Client: My target is ribosomal RNA small subunit methyltransferase E from Lactobacillaceae: MQRYFLNEPINDTIRLTAKNDIFKHFGKVLRARVGSKAEFVSNNLEICLGEVTLIDSEVINIKVVDRYYSNVELPIDVTLVVSPLKNDRSDWFIQKATELGVKTIVFTSMKRTVADWRKQQEKKIKRFNKIAQAAAEQAHRLVVPEIIFSMWQDTIKMPKNTGLVAWEESARDGESAALIAAVSAVPSGKKLVCVFGPEGGLTENEIEELRLQNFELAGLGPRILRAETAPLYAMSAISVLRELN

My starting binder is this nanobody: QVQLVESGGGLVQAGGSLRLSCAASGNTISGFPMGWYRQTPGSQRELVATIVPNYGSNAGNTNYVDSVKGRFTISGDNAKNTVYLQMSSLKPEDTAVYYCNLQKKERGEPESYHYWGQGTQVTVSS

Here is the predicted structure of the unmutated complex.
Amino acid sequence: MQRYFLNEPINDTIRLTAKNDIFKHFGKVLRARVGSKAEFVSNNLEICLGEVTLIDSEVINIKVVDRYYSNVELPIDVTLVVSPLKNDRSDWFIQKATELGVKTIVFTSMKRTVADWRKQQEKKIKRFNKIAQAAAEQAHRLVVPEIIFSMWQDTIKMPKNTGLVAWEESARDGESAALIAAVSAVPSGKKLVCVFGPEGGLTENEIEELRLQNFELAGLGPRILRAETAPLYAMSAISVLRELN
Amino acid sequence: QVQLVESGGGLVQAGGSLRLSCAASGNTISGFPMGWYRQTPGSQRELVATIVPNYGSNAGNTNYVDSVKGRFTISGDNAKNTVYLQMSSLKPEDTAVYYCNLQKKERGEPESYHYWGQGTQVTVSS
């Protein structure tokens, strides 16, 4: 069943015009007809089953034939803080982090960041939001993750219940249990912020800045993970600890 | 099995305040419509306020009946799996038994399932 986000209250009917991306996708790509069905998520987390009652070149009219609720979101608010990545690796990361239940992705330049997005931030954020929305629709989530570009100093000071930073040297010193303990202790509804370095890693100065902001160092196991892999590993661990355990 | 336990009712003078609590067990409150209803003897149970608690936050989408707007506030605390009704500027007309409700609806089910608490008495003296 195809799912779309409307981000507004949904009453008895839905009207999609030719200017709406949903109109093009549902009407032209999927070739909807009278009687075709799709799910629409409201800004109130309500899932509405809609049935097409009229479709022409300018409009799709849809009646709501069922409403229901589900609990598919993580019980904690997870923010991943990551470095900009070269090429299209950030696209893949956003798609997969969205599938795994992330609430917010913050891109921030760090000392050893190689990619430079300063000239393209607005265009990249728009593209990233579309990727996240499509991934959330495919995963049948109830929310679309927020994608933010923020400066390092502002990022490390963001409000949180619990902060973690993945650091390769910490994993080698046997601090691997810190991930499990921190994730397990986050109260439902509270915010967990996890920081991951660029390909070249975080500097000792950056680690010290994070420690002063109450981030705990955590290892992600005995192998070295790529910059786009490490956050996904953490998301998988969070899901196992908070949804499957 | 979903269970709801209300608390916080009592006797209060007109103009006073009370905070009702509804502790849920057997189901998370996150993502499910919850509400407070009230009932006087001989009348039907009436809606007072609703909330759909947000997943990763204690904020939620709320609605109120006109007679309590500006005086009552509904809120959620996901960590405690609890919904609150903060009542201010209470009037004798607010005297009733207050009930907490959780609504579940699966796709394809003909009607919603409603879970109710035992109720807590609120009495507002003039």

How does it sit?

Consultant: Every structure and binding outcome here is a computed prediction, with nothing measured. Numbering runs sequentially along each chain, without an antibody scheme.

In CDR1, F32 and P33 rest on target Y69, while T28 and F32 touch target N71. In CDR2, V52 meets target N44, and Y55 lies against target L45, N71, E73 and L142. In CDR3, K105 forms a salt bridge with target D66 and hydrogen-bonds to the backbone of target R67 and Y69, while R107 pairs with target E39. Framework N61 hydrogen-bonds to target N43 and N44.

Client: I'm thinking about P33T for the binder. Is it worth it?

Consultant: Probably not; binding is predicted to fall sharply. Proline's ring packs against target Y69, and with threonine the mutant has no reliable pose. Both that packing and proline's backbone rigidity may matter.

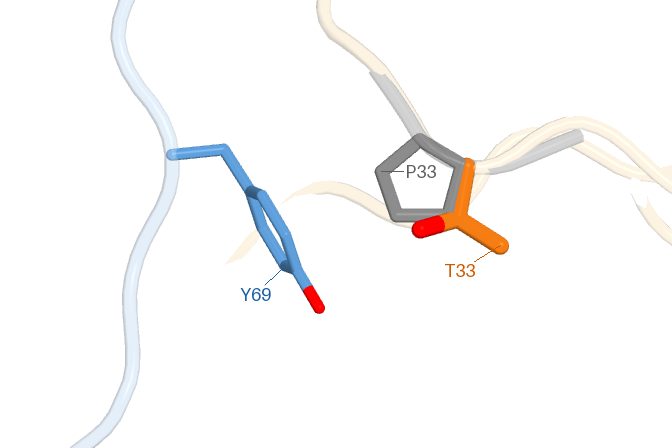
P33T laid onto the template's pose near target Y69, with the old side chain gray, the new one orange and target residues blue. Each close-up shows one of several predicted models, with close polar atoms joined by dashes; the text goes by what most predictions agree on, which may be fewer bonds.

Client: How does P33A affect the favorability of binding?

Consultant: It drops steeply in the prediction. Again no convincing pose emerges. Since a small nonpolar residue fares like a polar one, target Y69 seems to need proline's particular shape or stiffness.

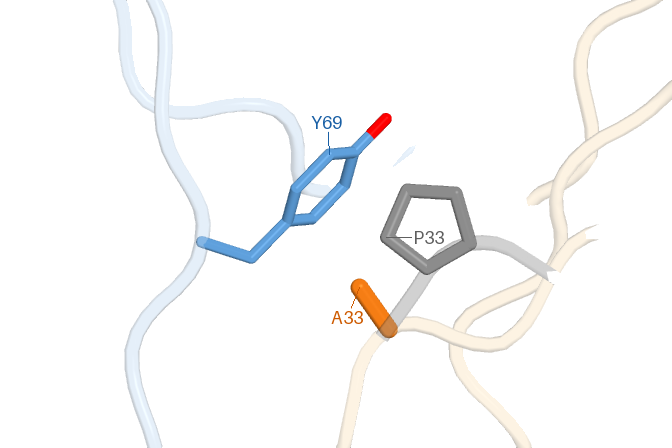
P33A beside target Y69.

Client: I'm worried F32Y might wreck binding. Should I be?

Consultant: Yes, binding is predicted to worsen. F32 lies against target Y69 and N71, whereas the mutant cannot be placed confidently. The added hydroxyl may be poorly accommodated there.

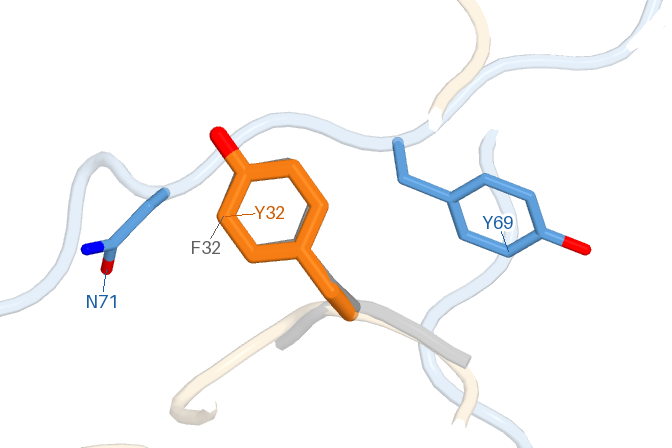
F32Y with target Y69 and N71.

Client: After N58Y, does binding go down?

Consultant: Yes, it is expected to. N58 in CDR2 has no stable contact with the target, and the mutant's pose is uncertain, so contacts don't explain the loss.

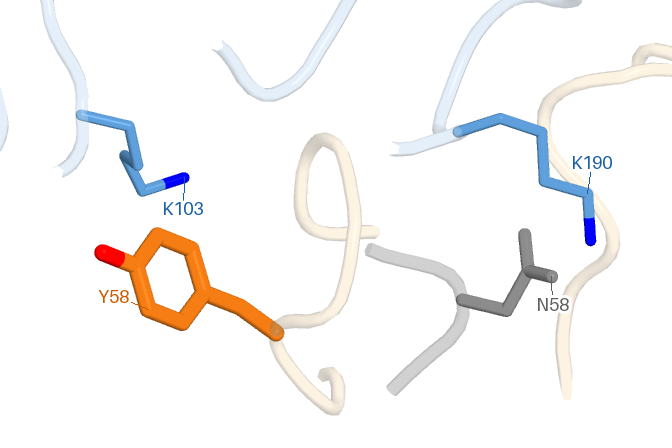
N58Y laid onto the template's pose, with target K103 and K190.

Client: Should N54L go into the affinity-maturation round?

Consultant: Yes; it boosts predicted binding. Asparagine at this CDR2 position only grazes target L45, while leucine packs against target L45, E73 and L142. A nonpolar side chain plausibly suits those leucines better than an amide does. Binder T28 loses its contact with target N71, but this mutant becomes the template, the design that new mutations build on.

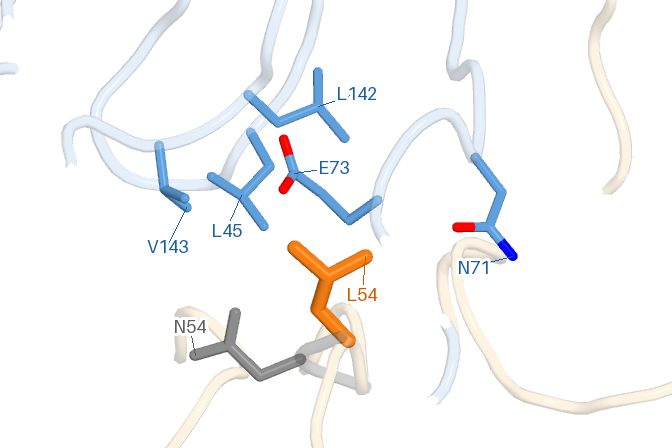
N54L among target L45, E73 and L142.

Client: Should I expect Y55L to boost binding?

Consultant: No, expect a decline. In the current template, Y55 rests on target E73 and L74. Leucine instead touches target P75, with its backbone hydrogen-bonded to target K103. Binder L54 also loses target E73, which may contribute to the cost.

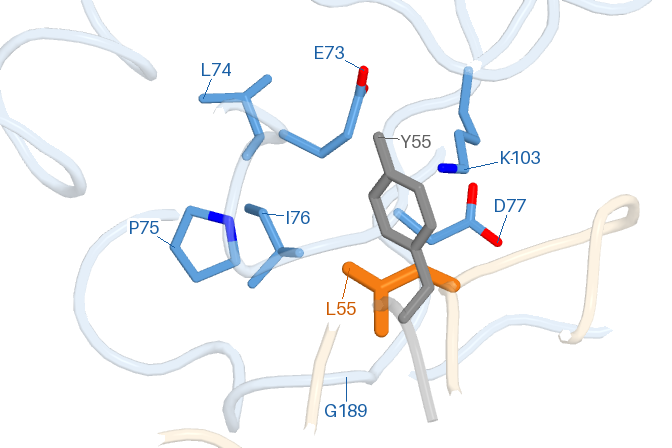
Y55L with target E73, L74, P75 and K103.

Client: Is E106I worth making?

Consultant: Probably not; predicted binding falls. Either residue at this CDR3 position merely brushes target Y68. However, binder K105 loses its salt bridge to target D66 and its hydrogen bond to the backbone of target R67, packing against R67 instead. The glutamate may help hold its neighbor in position.

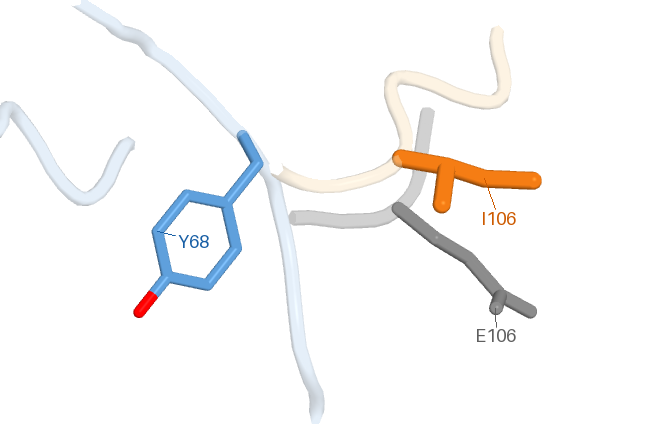
E106I near target Y68.

Client: What does Y55A do to the favorability of binding?

Consultant: It goes up in the model, and Y55A joins the template. Where tyrosine meets target E73 and L74, alanine nestles against target I76, D77 and G189, with a backbone hydrogen bond to target K103. Leucine makes that bond too, so it cannot alone explain the gain. Alanine's smallness probably lets the loop settle where larger residues cannot.

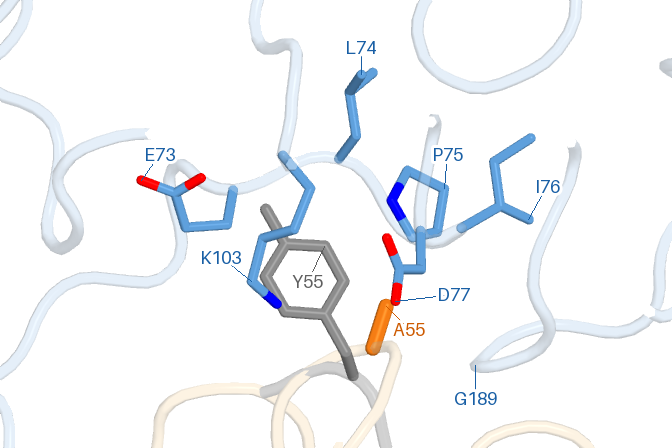
Y55A with target E73, L74, I76, D77, K103 and G189.

Client: Should I worry that S57R might hurt binding?

Consultant: Yes, weaker binding is predicted. Serine in CDR2 lightly touches target D77. Arginine finds no lasting contact despite that nearby negative charge, and binder A55 loses its packing on target D77. The extra bulk may displace the loop.

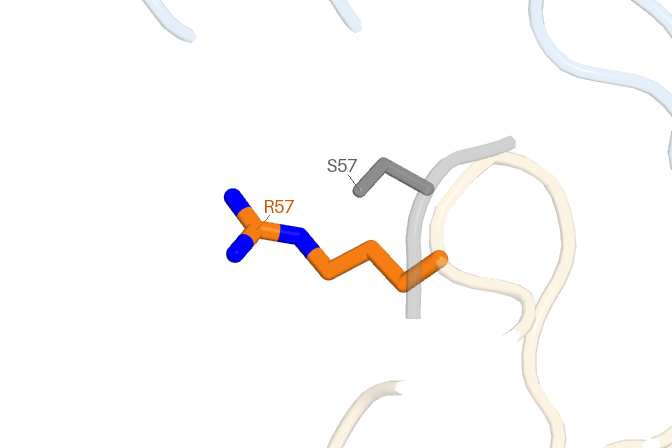
S57R, with no target residue close enough to draw.

Client: Does binding go down after F32W?

Consultant: No, it is predicted to rise, and F32W enters the template. Phenylalanine by now packs only on target N71, while tryptophan reaches target Y69. Its broader ring may cover that aromatic surface better. Given the loss with tyrosine in the starting design, added size alone seems insufficient.

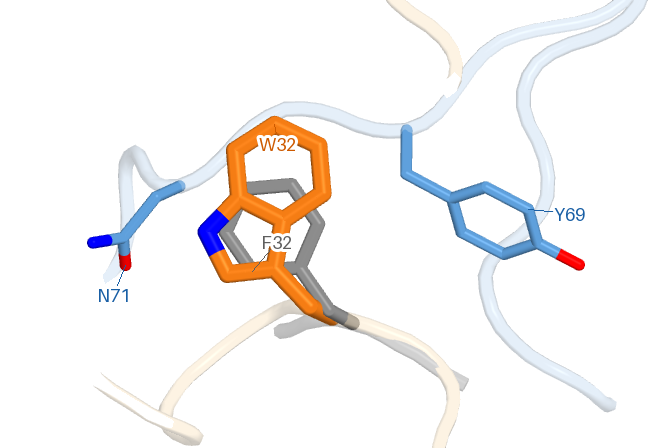
F32W with target Y69 and N71.

Client: Does the reversion L54N belong in affinity maturation?

Consultant: No; it severely undermines predicted binding. Asparagine keeps target L45 but loses target E73, and binder A55 comes away from target I76, D77 and G189. This suggests that leucine supports the seating of its neighbor as well as making contacts itself.

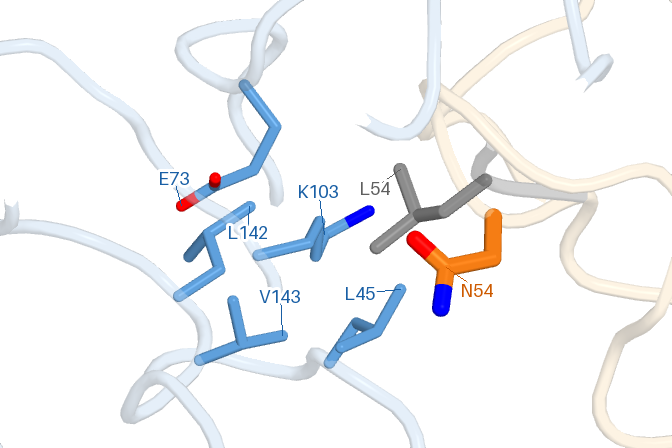
L54N with target L45, E73 and L142.

Client: Can I expect a boost from G56N?

Consultant: No, a decline is predicted. Glycine in CDR2 only skims target D77, K103 and G189. Asparagine hydrogen-bonds to target E73, pairs backbones with target L74 and packs on target K103. Other contacts appear too, but binder L54 loses target E73 and binder A55 loses target I76 and D77. The new bonds apparently fail to repay that rearrangement.

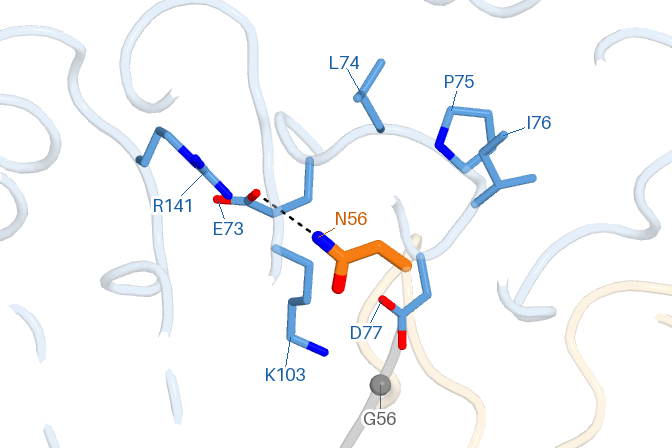
G56N with the old binder laid onto the new pose, near target E73, L74, I76, D77 and K103.

Client: Would L54M be worth it?

Consultant: Not for binding; little change is expected, and the template keeps leucine. Methionine preserves the packing on target L45 and E73 and adds target V143 without clear benefit. Either hydrophobic side chain seems to serve.

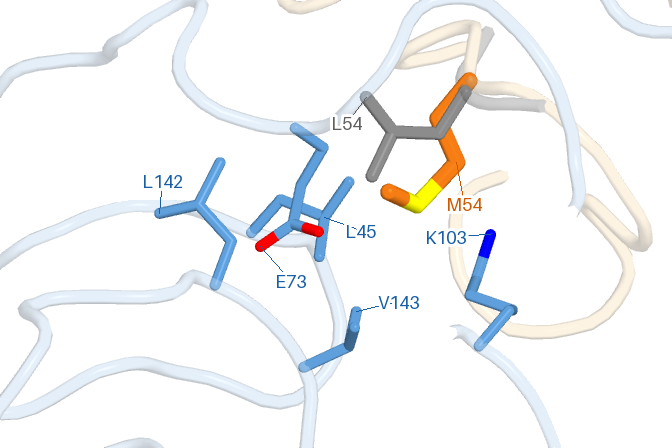
L54M with target L45, E73 and V143.

Client: How is the favorability of binding affected by V52G?

Consultant: It is predicted to go up, so V52G is carried into the template. Valine packs on target L45, whereas glycine just grazes target N44. Binder P53 now settles against target N44, L45 and Y69, although binder L54 loses target L45 and E73, and binder A55 loses target I76. Removing the side chain probably gives the proline room, or the backbone freedom, to move in.

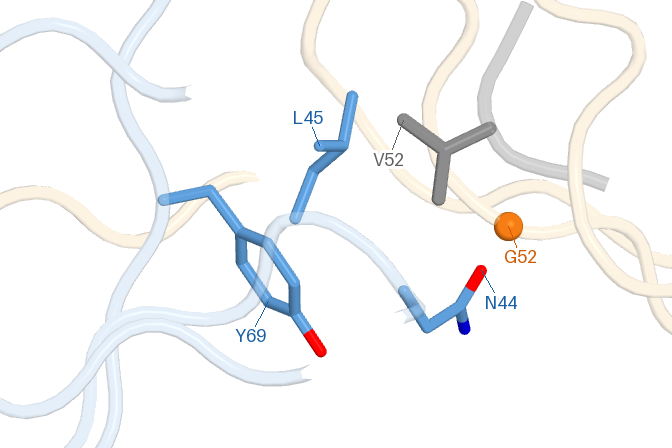
V52G with target N44, L45 and Y69.

Client: Which design is best overall?

Consultant: F32W/V52G/N54L/Y55A, which has a confidently modelled interface and is predicted to bind far better than the start: QVQLVESGGGLVQAGGSLRLSCAASGNTISGWPMGWYRQTPGSQRELVATIGPLAGSNAGNTNYVDSVKGRFTISGDNAKNTVYLQMSSLKPEDTAVYYCNLQKKERGEPESYHYWGQGTQVTVSS

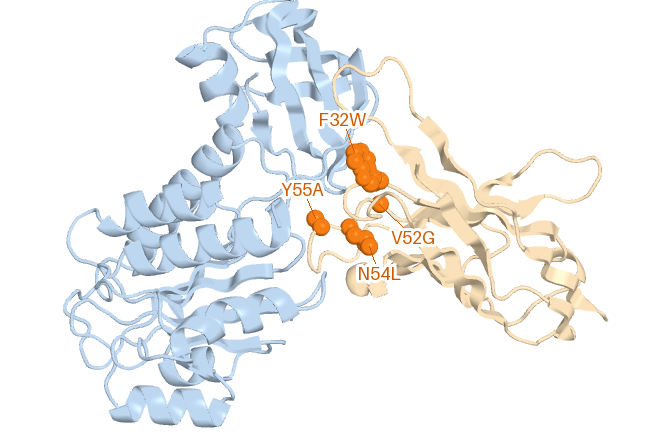
The whole final complex, with the target pale blue, the binder pale orange and side chains that differ from the start as orange spheres.

Client: So what does this target want from a binder?

Consultant: The predictions favor rings around target Y69, supplied by binder W32, P33 and P53. They also favor lysine at binder position 105, pairing with target D66 and the adjoining backbone, with E106 retained beside it.

In CDR2, they favor small residues: G52, A55, G56 and S57. In the final pose, A55 rests on target E73 and S57 hydrogen-bonds to target D77. Binder position 54 prefers leucine or methionine to asparagine, though that comparison comes from designs with V52, and leucine's packing is lost after V52G.

They disfavor threonine or alanine at binder position 33, tyrosine at 32 or 58, isoleucine at 106, and bulkier side chains at 55 through 57, even ones offering an extra hydrogen bond or a complementary charge.